The target, a cytoplasmic cystatin from Acari: MFASQVRPEVESRAGKTFAEFTPLKYKTQLVNGVNYFIKVRVGADQHIHIRAHKAFSGEVTFSAHQEDKSLEDEIVHFQ

The starting antibody Fv: VH: EVQLVESGGGVVQPGRSLRLSCAASGFTFSKSLMHWVRQAPGKGPEWVAVIAEDPKNKHSADSVKGRFTISRDNSFNTLYLQMNSLGPEDTAVYYCARPDENPGGLSDSDNLDFWGQGTLVTVSS VL: QSVLTQPPSVSGAPGQRVTISCTGSSSNNFFLFFFHWYQQLPGRAPKLLIFDDDERPSGVPDRFSGSKSGTSASLAITGLQTEDEAYYYCQSYDDNLDERVFGGGTKVTVL

Co-folded model of the target and the binder:
Amino acid sequence: MFASQVRPEVESRAGKTFAEFTPLKYKTQLVNGVNYFIKVRVGADQHIHIRAHKAFSGEVTFSAHQEDKSLEDEIVHFQ
Amino acid sequence: EVQLVESGGGVVQPGRSLRLSCAASGFTFSKSLMHWVRQAPGKGPEWVAVIAEDPKNKHSADSVKGRFTISRDNSFNTLYLQMNSLGPEDTAVYYCARPDENPGGLSDSDNLDFWGQGTLVTVSS
Amino acid sequence: QSVLTQPPSVSGAPGQRVTISCTGSSSNNFFLFFFHWYQQLPGRAPKLLIFDDDERPSGVPDRFSGSKSGTSASLAITGLQTEDEAYYYCQSYDDNLDERVFGGGTKVTVL
């Protein structure tokens, strides 16, 4: 589950340590590799969306995140 | 009306090459991801490759990597599959397909909304 | 050997309900991705029947429904009709391979 590989960097960029980091749903985008857009539960009724790039070689790089998401928020493209 | 028409299938000997074509109409081909999917006799479908609107962004299944190349010509609304080093395991009906159009969300829908009629490739000695 | 496992066949009488399971390995992340279902009539190309776990394309009757629980997806057909006799395939995304993956298919027989 590669979403957990980027947790330290997500927490660093968010400036906080999350109570949990549970991926719930993914969407993808074909680029040179695959961009994964991931809904992550980070606490009771607390969610973020993260974007990570997986090269076809398997290398994963954290790209960006959005905070203050609900369970029901649709995963959409973001920079 | 969406149409996808595959052509170029036939009977070939092992080790030979074929190039499949898929003529598209009834939608904005240049804005759509396109796929090849094959189905061996009596088996379920097997995804083969995808190509994005930008033709340099593409990906193929491990089973065909290095032998098959997906490409597209957006000027002629045509998708291609170059198949090299064919073996008996490549015998299948080859379909081109497009994903569901999702203009408000992420463009990489992973379903396949419309399939062509298929073209049969038989690799036999 | 399919990455997604379906029973090879199910059967039911007209008017009955049948369900078809689609199970990914617990070592894969299929439960984090959508499942889609296709109907394939004899001699025809597959047709999208259910997308995004439980959504129906326009023109698909509401007696077809999809659901997901844990690592398994399910297709239900209620009010079974003779025209429903076909092969049904599930499909999802394998993030280890970056590939779309299909189940091996389930033949529905109407008795």
């Amino acid at each position: 589950m590669f979403a957990s590989q980027v947790r330290p960097e997500v927490e660093s960029r968010a400036g906080k340590t999350f109570a949990e980091f549970t991926p719930l749903k993914y969407k993808t985008q074909l680029v040179n590799g695959v961009n994964y857009f991931i809904k992550v539960r980070v606490g009771a009724d607390q969610h973020i969306h993260i974007r990570a790039h997986k090269a076809f070689s398997g290398e994963v790089t954290f790209s960006a995140h959005q905070e203050d998401k609900s369970l029901e928020d649709e995963i959409v493209h973001f920079q | 009306e969406v149409q996808l028409v595959e052509s170029g299938g036939g009977v070939v000997q092992p080790g030979r090459s074929l190039r499949l074509s898929c003529a598209a109409s009834g939608f904005t081909f240049s804005k759509s991801l396109m796929h090849w999917v094959r189905q061996a006799p009596g088996k379920g479908p097997e995804w083969v490759a995808v190509i994005a609107e930008d033709p340099k962004n593409k990906h193929s299944a491990d089973s065909v990597k290095g032998r098959f190349t997906i490409s597209r010509d957006n000027s002629f609304n045509t998708l291609y599959l170059q198949m090299n080093s064919l073996g008996p395991e490549d015998t299948a009906v080859y379909y081109c397909a497009r994903p569901d159009e999702n203009p408000g969300g992420l463009s990489d829908s992973d379903n396949l909304d419309f399939w062509g009629q298929g073209t049969l490739v038989t690799v036999s000695s | 050997q399919s990455v997604l496992t379906q029973p090879p066949s199910v059967s039911g009488a007209p008017g009955q309900r049948v369900t078809i399971s689609c199970t990914g390995s617990s070592s894969n992340n299929f439960f984090l991705f959508f499942f889609h279902w296709y109907q394939q009539l004899p001699g025809r190309a597959p047709k999208l029947l259910i997308f995004d776990d439980d959504e129906r394309p326009s023109g698909v009757p509401d007696r077809f429904s999809g659901s997901k629980s844990g690592t398994s997806a399910s297709l239900a057909i209620t009010g079974l009709q003779t025209e429903d006799e076909a092969y049904y395939y599930c499909q999802s995304y394998d993030d280890n391979l970056d590939e779309r993956v299909f189940g091996g298919g389930t033949k529905v027989t109407v008795l």

The site lay mainly on the target's strands, from Pro23 to Leu30 and across Val34, Tyr36, Phe37 and Lys54, bordered by the N-terminus and by loops carrying Val31, Asn32, Phe56 and Ile75 to His77. Initially the heavy chain (HC) covered Leu30, Val31 and Phe56 with CDR-H2 and reached Lys27, Phe37 and Ile75 to His77 with CDR-H3. The light chain (LC) met Pro23 to Tyr26 with CDR-L1, and the area around Tyr36 and Lys54 with CDR-L3.

Binder residues are marked HC or LC, and unmarked residues are the target's. Numbering is sequential along each chain, not by an antibody scheme. All structures and binding effects described here were predicted by computer, and none was measured at the bench.

Round 1 tried LC Phe30Gly, which ranked far worse than the starting design. Neither residue at this CDR-L1 position held a lasting contact with the target, yet the binder shifted, parting LC Leu32 from Leu24, LC Tyr93 from Thr28 and LC Asp98 from Val34. The phenylalanine may have supported a loop shape that flexible glycine could not hold.

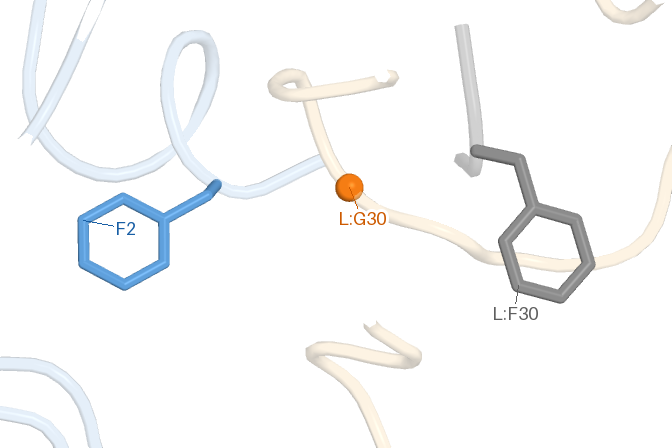
LC Phe30Gly near Phe2, with the old binder laid onto the new pose, the old side chain gray, the new one orange and the target blue. Here and below, any dashes link polar atoms that lie close in one sampled model; the discussion ignores those that don't recur across predictions.

In round 2, LC Phe33Leu was predicted to destabilize the complex. The phenylalanine had rested against Tyr26, whereas leucine found no steady partner. The pose moved, bringing new HC contacts with Tyr26, Lys27 and Leu30 but costing several LC contacts, including the hydrogen bond from LC Tyr93 to Tyr36. A broad aromatic face probably helped seat CDR-L1.

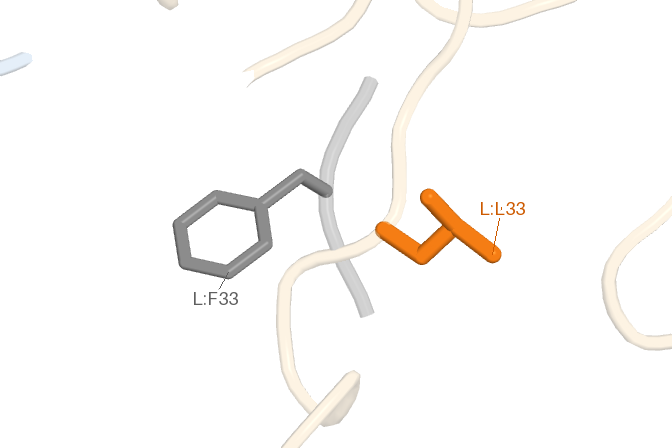
LC Phe33Leu, with the old binder overlaid on the new pose and no target residue near enough to draw.

LC Tyr93Met, in round 3, lowered predicted affinity. This CDR-L3 tyrosine had touched Thr28 and Tyr36 and hydrogen-bonded to the latter. Methionine kept none of these contacts, suggesting that a flexible hydrophobic chain was a poor substitute for a rigid ring.

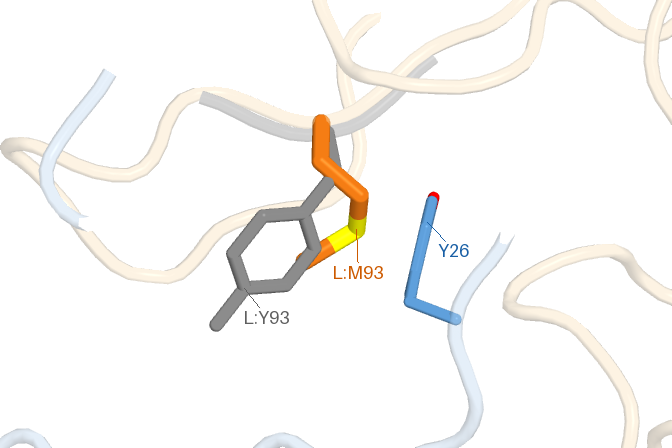
LC Tyr93Met and target Tyr26, with the old binder overlaid on the new pose.

Round 4 combined HC Asn57Phe with LC Asp98Phe, and the modelled interaction got stronger. In CDR-H2, HC Phe57 kept the asparagine's contacts with Leu30 and Val31 and added Asn32. In CDR-L3, LC Phe98 gave up a salt bridge to Lys54 and a hydrogen bond to Tyr36, but still lay against Val34 and Lys54 and now reached Phe56. HC Ala52 also met Leu30 and HC Asp110 engaged Tyr26, while some LC packing was lost. Covering more nonpolar surface plausibly outweighed the lost polar bonds, though neither substitution could be credited alone. This design became the running best.

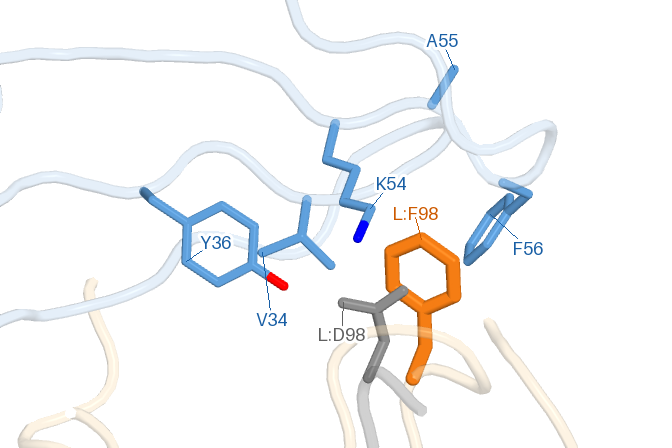
LC Asp98Phe among Val34, Tyr36, Lys54, Ala55 and Phe56.

Round 5, LC Leu32Ile, left predicted affinity about level and was not kept. Both isomers leaned on Pro23 from CDR-L1, and a new contact between LC Phe33 and Tyr36 brought no evident benefit.

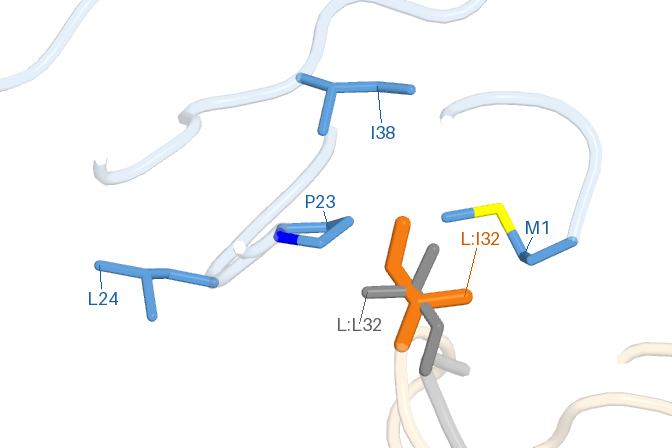
LC Leu32Ile beside Met1, Pro23, Leu24 and Ile38.

HC Val50Ile followed in round 6 and ranked about the same as the running best. Either side chain sat against Leu30 from CDR-H2, so the extra carbon reached no new partner. Valine stayed.

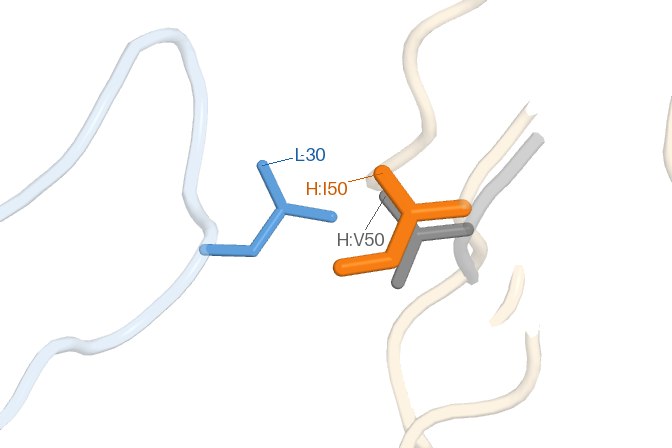
HC Val50Ile next to Leu30.

Round 7 paired LC Phe33Ile with LC Asp95Leu, and the modelled interaction got weaker. LC Ile33 still touched Tyr26. In the running best, LC Asp95 had held Lys54 through a salt bridge and a backbone hydrogen bond, and leucine traded both for contact with Tyr36. Losing the charge pair, the LC Phe33 ring or both could have explained the result.

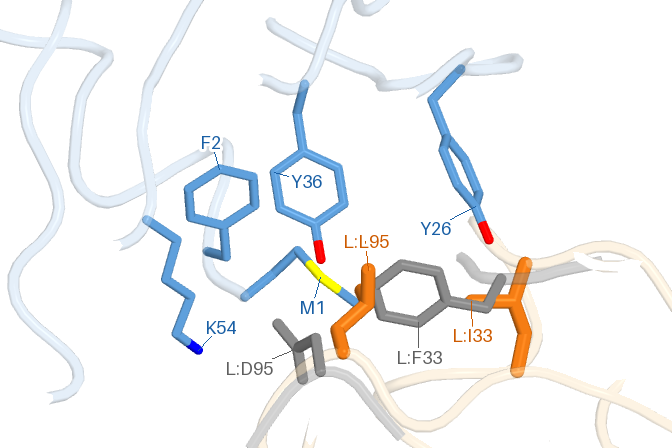
LC Asp95Leu and LC Phe33Ile with Met1, Phe2, Tyr26, Tyr36 and Lys54.

In round 8, HC Pro103Ala made no appreciable difference to the ranking and was set aside. The CDR-H3 proline had only grazed Glu74, and alanine merely brushed Glu74 and Lys27, consistent with a position on the rim of the interface.

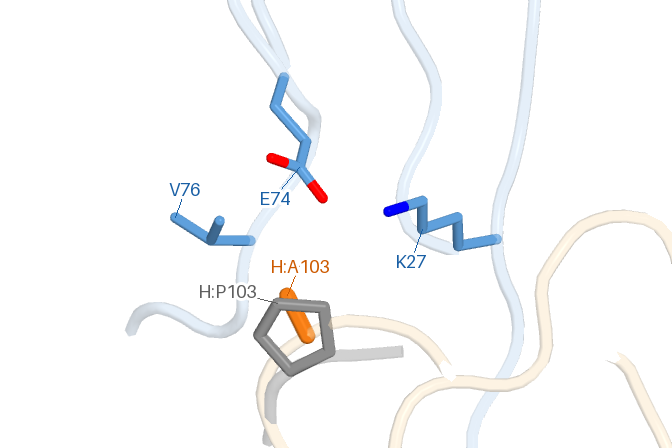
HC Pro103Ala near Lys27, Glu74 and Val76.

With HC Ile51Thr and HC Asp110Glu in round 9, predicted affinity was essentially unchanged. HC position 51 made only glancing contact with Leu30 either way. The longer acid at HC position 110 left Tyr26 and hydrogen-bonded to Thr28 instead, while LC Phe34 came away from Lys25 and Tyr26. Neither substitution was carried forward.

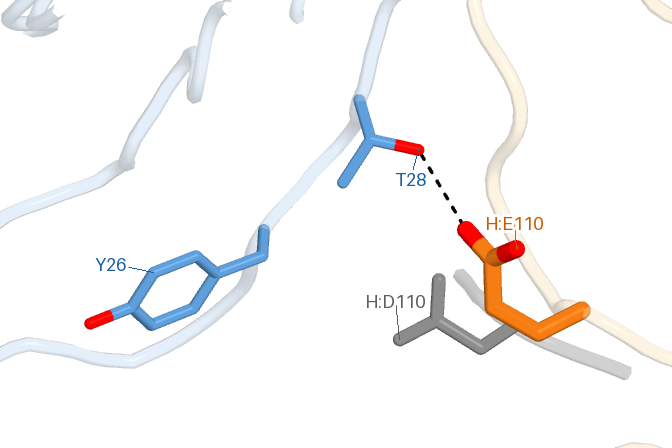
HC Asp110Glu with Tyr26 and Thr28.

Round 10 introduced HC Gly104Asn, which ranked on a par with the running best and was not adopted. Glycine had skimmed His77. Asparagine also approached Glu74 and Val76, but settled firmly against none of them.

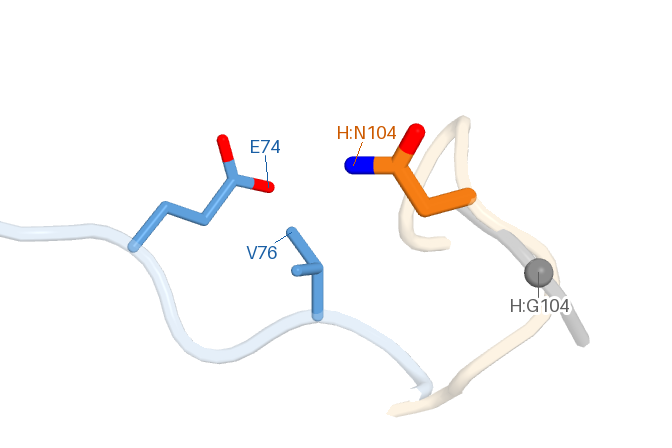
HC Gly104Asn near Glu74 and Val76.

In round 11, HC Glu53Gln and HC Ser107Val together were predicted to stabilize the complex, and both entered the running best. HC position 53 had no persistent target contact before or after. HC Val107 kept the serine's main-chain hydrogen bond with Thr28, and the only gain was between LC Phe98 and Ala55, so the contacts explained little. Valine's preference for an extended backbone may have helped, as may the removal of a charge in CDR-H2.

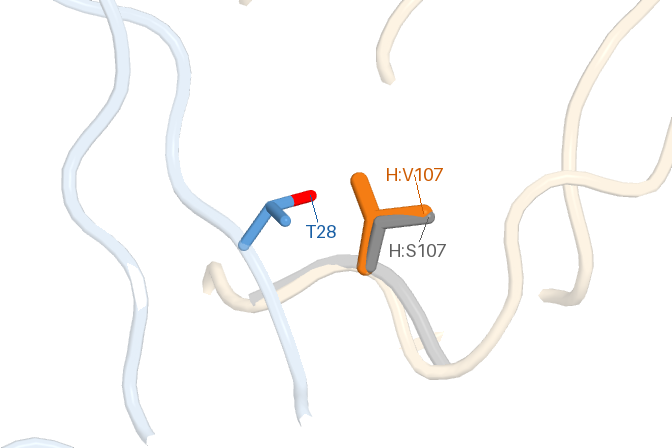
HC Ser107Val alongside Thr28.

Round 12 tested HC Lys58Phe with LC Phe98Leu, and the design ranked worse. HC position 58 stayed at the fringe of Leu30 and Phe56. LC Leu98 retained Val34 and Phe56 but no longer reached Lys54 or Ala55. LC Asp95 also lost its salt bridge to Lys54, and LC Phe34 its contact with Tyr26. The smaller side chain at LC position 98 seemed the likelier cause, although it was not tested alone.

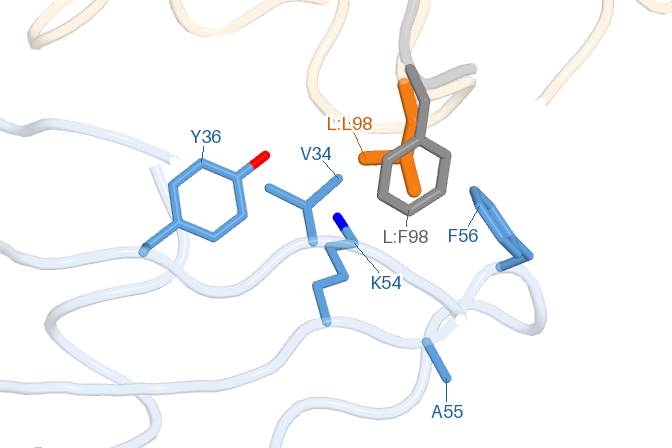
LC Phe98Leu among Val34, Tyr36, Lys54, Ala55 and Phe56.

LC Phe30Met and LC Tyr93Val, in round 13, gave lower predicted affinity. LC position 30 again had no stable contact, while LC Val93 lost both the packing and the hydrogen bond with Tyr36. That echoed round 3, but a disturbance of CDR-L1 could also have contributed.

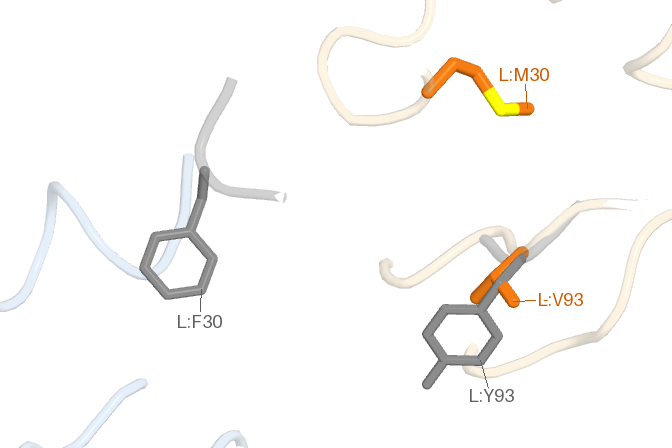
LC Phe30Met and LC Tyr93Val, with the old binder overlaid on the new pose and no target residue within drawing range.

Round 14 made the single substitution HC Leu106Glu, and predicted affinity was higher. Leucine had lain across Lys27, Phe37, Val76 and His77, whereas glutamate touched only His77. Its neighbour HC Val107 now settled against Lys27 and Phe37, and HC Asn102 gained a hydrogen bond to Lys27. In exchange, HC Val107 lost its main-chain bond to Thr28, HC Asp108 its salt bridge to Lys27, and LC Phe98 its contact with Ala55. Because a charged side chain is costly to bury, glutamate may have favored a CDR-H3 arrangement with valine on the patch instead. This became the running best.

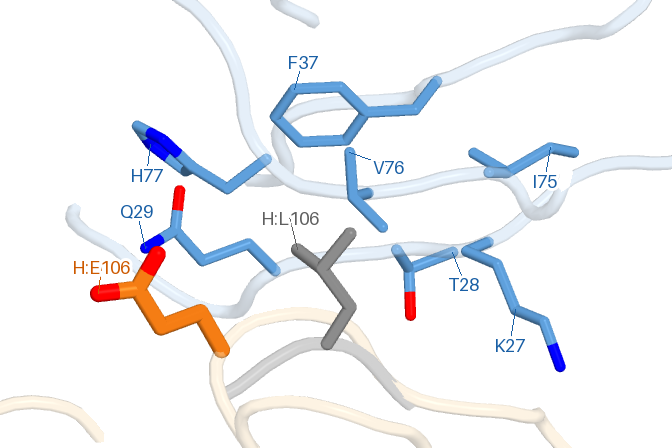
HC Leu106Glu with Lys27 to Gln29, Phe37 and Ile75 to His77.

In round 15, HC Glu106Val plus HC Val107Tyr made the modelled interaction much weaker. HC Val106 still touched His77. HC Tyr107 covered the same patch as valine, added Ile75 and hydrogen-bonded to the backbone of Val76 and His77. Elsewhere, HC Asp108 gained contacts, HC Asn102 stopped packing against Lys27, and LC Asn96 lost its hydrogen bond to Lys54. These changes did not readily account for so large a drop. The bulky ring may have strained the loop, or the glutamate may have been needed to arrange it.

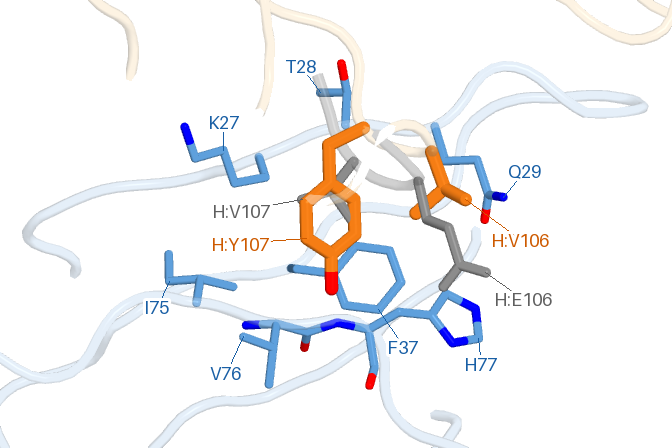
HC Val107Tyr and HC Glu106Val with Lys27 to Gln29, Phe37 and Ile75 to His77.

Round 16 brought HC His59Tyr and HC Ser109Trp, a pair predicted to destabilize the complex. HC Tyr59 met Phe56 as histidine had. HC Trp109 replaced the serine's hydrogen bond to Lys27 with packing, and HC Asp108 lost a backbone hydrogen bond to Thr28. This stretch of CDR-H3 may have suited a small polar residue better, though the two substitutions were not separated.

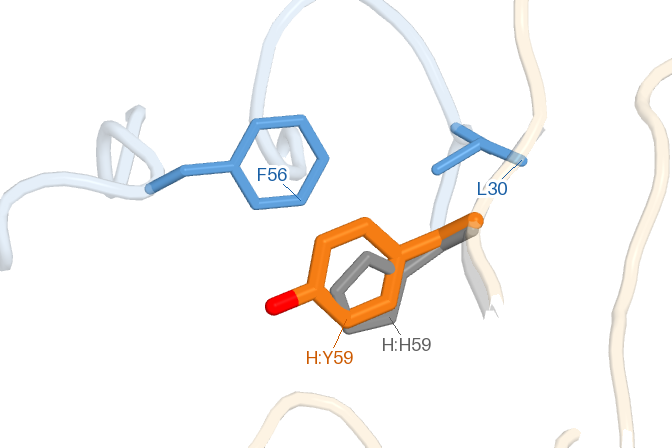
HC His59Tyr beside Leu30 and Phe56.

LC Tyr93Phe, in round 17, ranked about even with the running best, so tyrosine stayed. Phenylalanine remained against Tyr36 without the hydrogen bond, and LC Asn96 lost its bond to Lys54. Set beside the methionine and valine variants, this suggested that the ring mattered more than the hydroxyl.

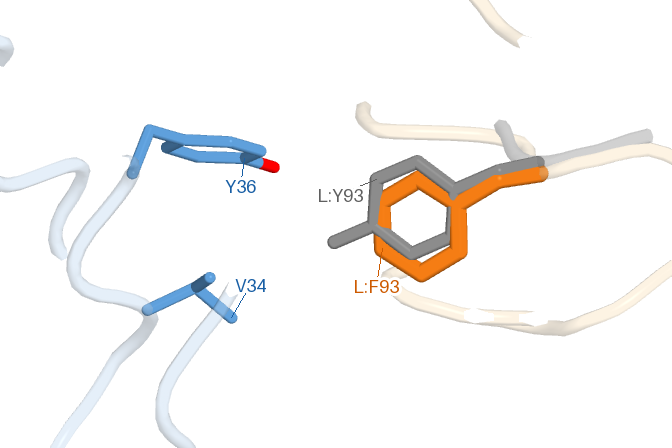
LC Tyr93Phe next to Val34 and Tyr36.

The overall best was the round 14 design, which ranked far better than the start and had a confidently predicted interface. It carried HC Glu53Gln, HC Asn57Phe, HC Leu106Glu, HC Ser107Val and LC Asp98Phe.

Its sequence: VH: EVQLVESGGGVVQPGRSLRLSCAASGFTFSKSLMHWVRQAPGKGPEWVAVIAQDPKFKHSADSVKGRFTISRDNSFNTLYLQMNSLGPEDTAVYYCARPDENPGGEVDSDNLDFWGQGTLVTVSS VL: QSVLTQPPSVSGAPGQRVTISCTGSSSNNFFLFFFHWYQQLPGRAPKLLIFDDDERPSGVPDRFSGSKSGTSASLAITGLQTEDEAYYYCQSYDDNLFERVFGGGTKVTVL

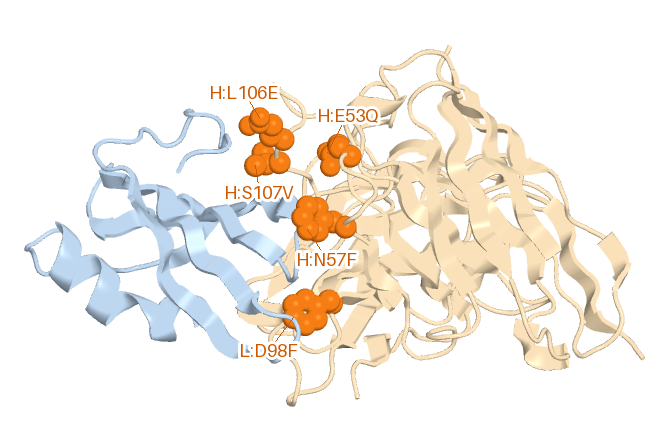
The whole final complex, with the target pale blue, the binder pale orange and the side chains that differ from the start as orange spheres.

Against this target, the predictions favored aromatic side chains on the exposed nonpolar surfaces: HC Phe57 over Leu30 and Val31, LC Phe98 across Val34, Lys54 and Phe56, LC Phe33 on Tyr26, and tyrosine or phenylalanine at LC position 93 against Tyr36. The first two were gained only as a pair. In CDR-H3, they favored glutamate at HC position 106 beside a compact HC Val107 that covered Lys27, Phe37, Val76 and His77. The best model also kept polar partners around this packing, with HC Asn102 and HC Ser109 at Lys27, the HC Asp108 backbone at Thr28, HC Asp110 at Tyr26, LC Glu55 at Lys25, and LC Asp95 and LC Asn96 at Lys54.

The predictions disfavored glycine at LC position 30 and aliphatic replacements for the rings at LC positions 33 and 93. On the less certain evidence of paired substitutions, they also argued against leucine at LC positions 95 and 98 and large aromatics at HC positions 107 and 109. Conservative swaps at LC position 32 and HC position 50, and changes on the rim at HC positions 103 and 104, were tolerated but offered no predicted gain.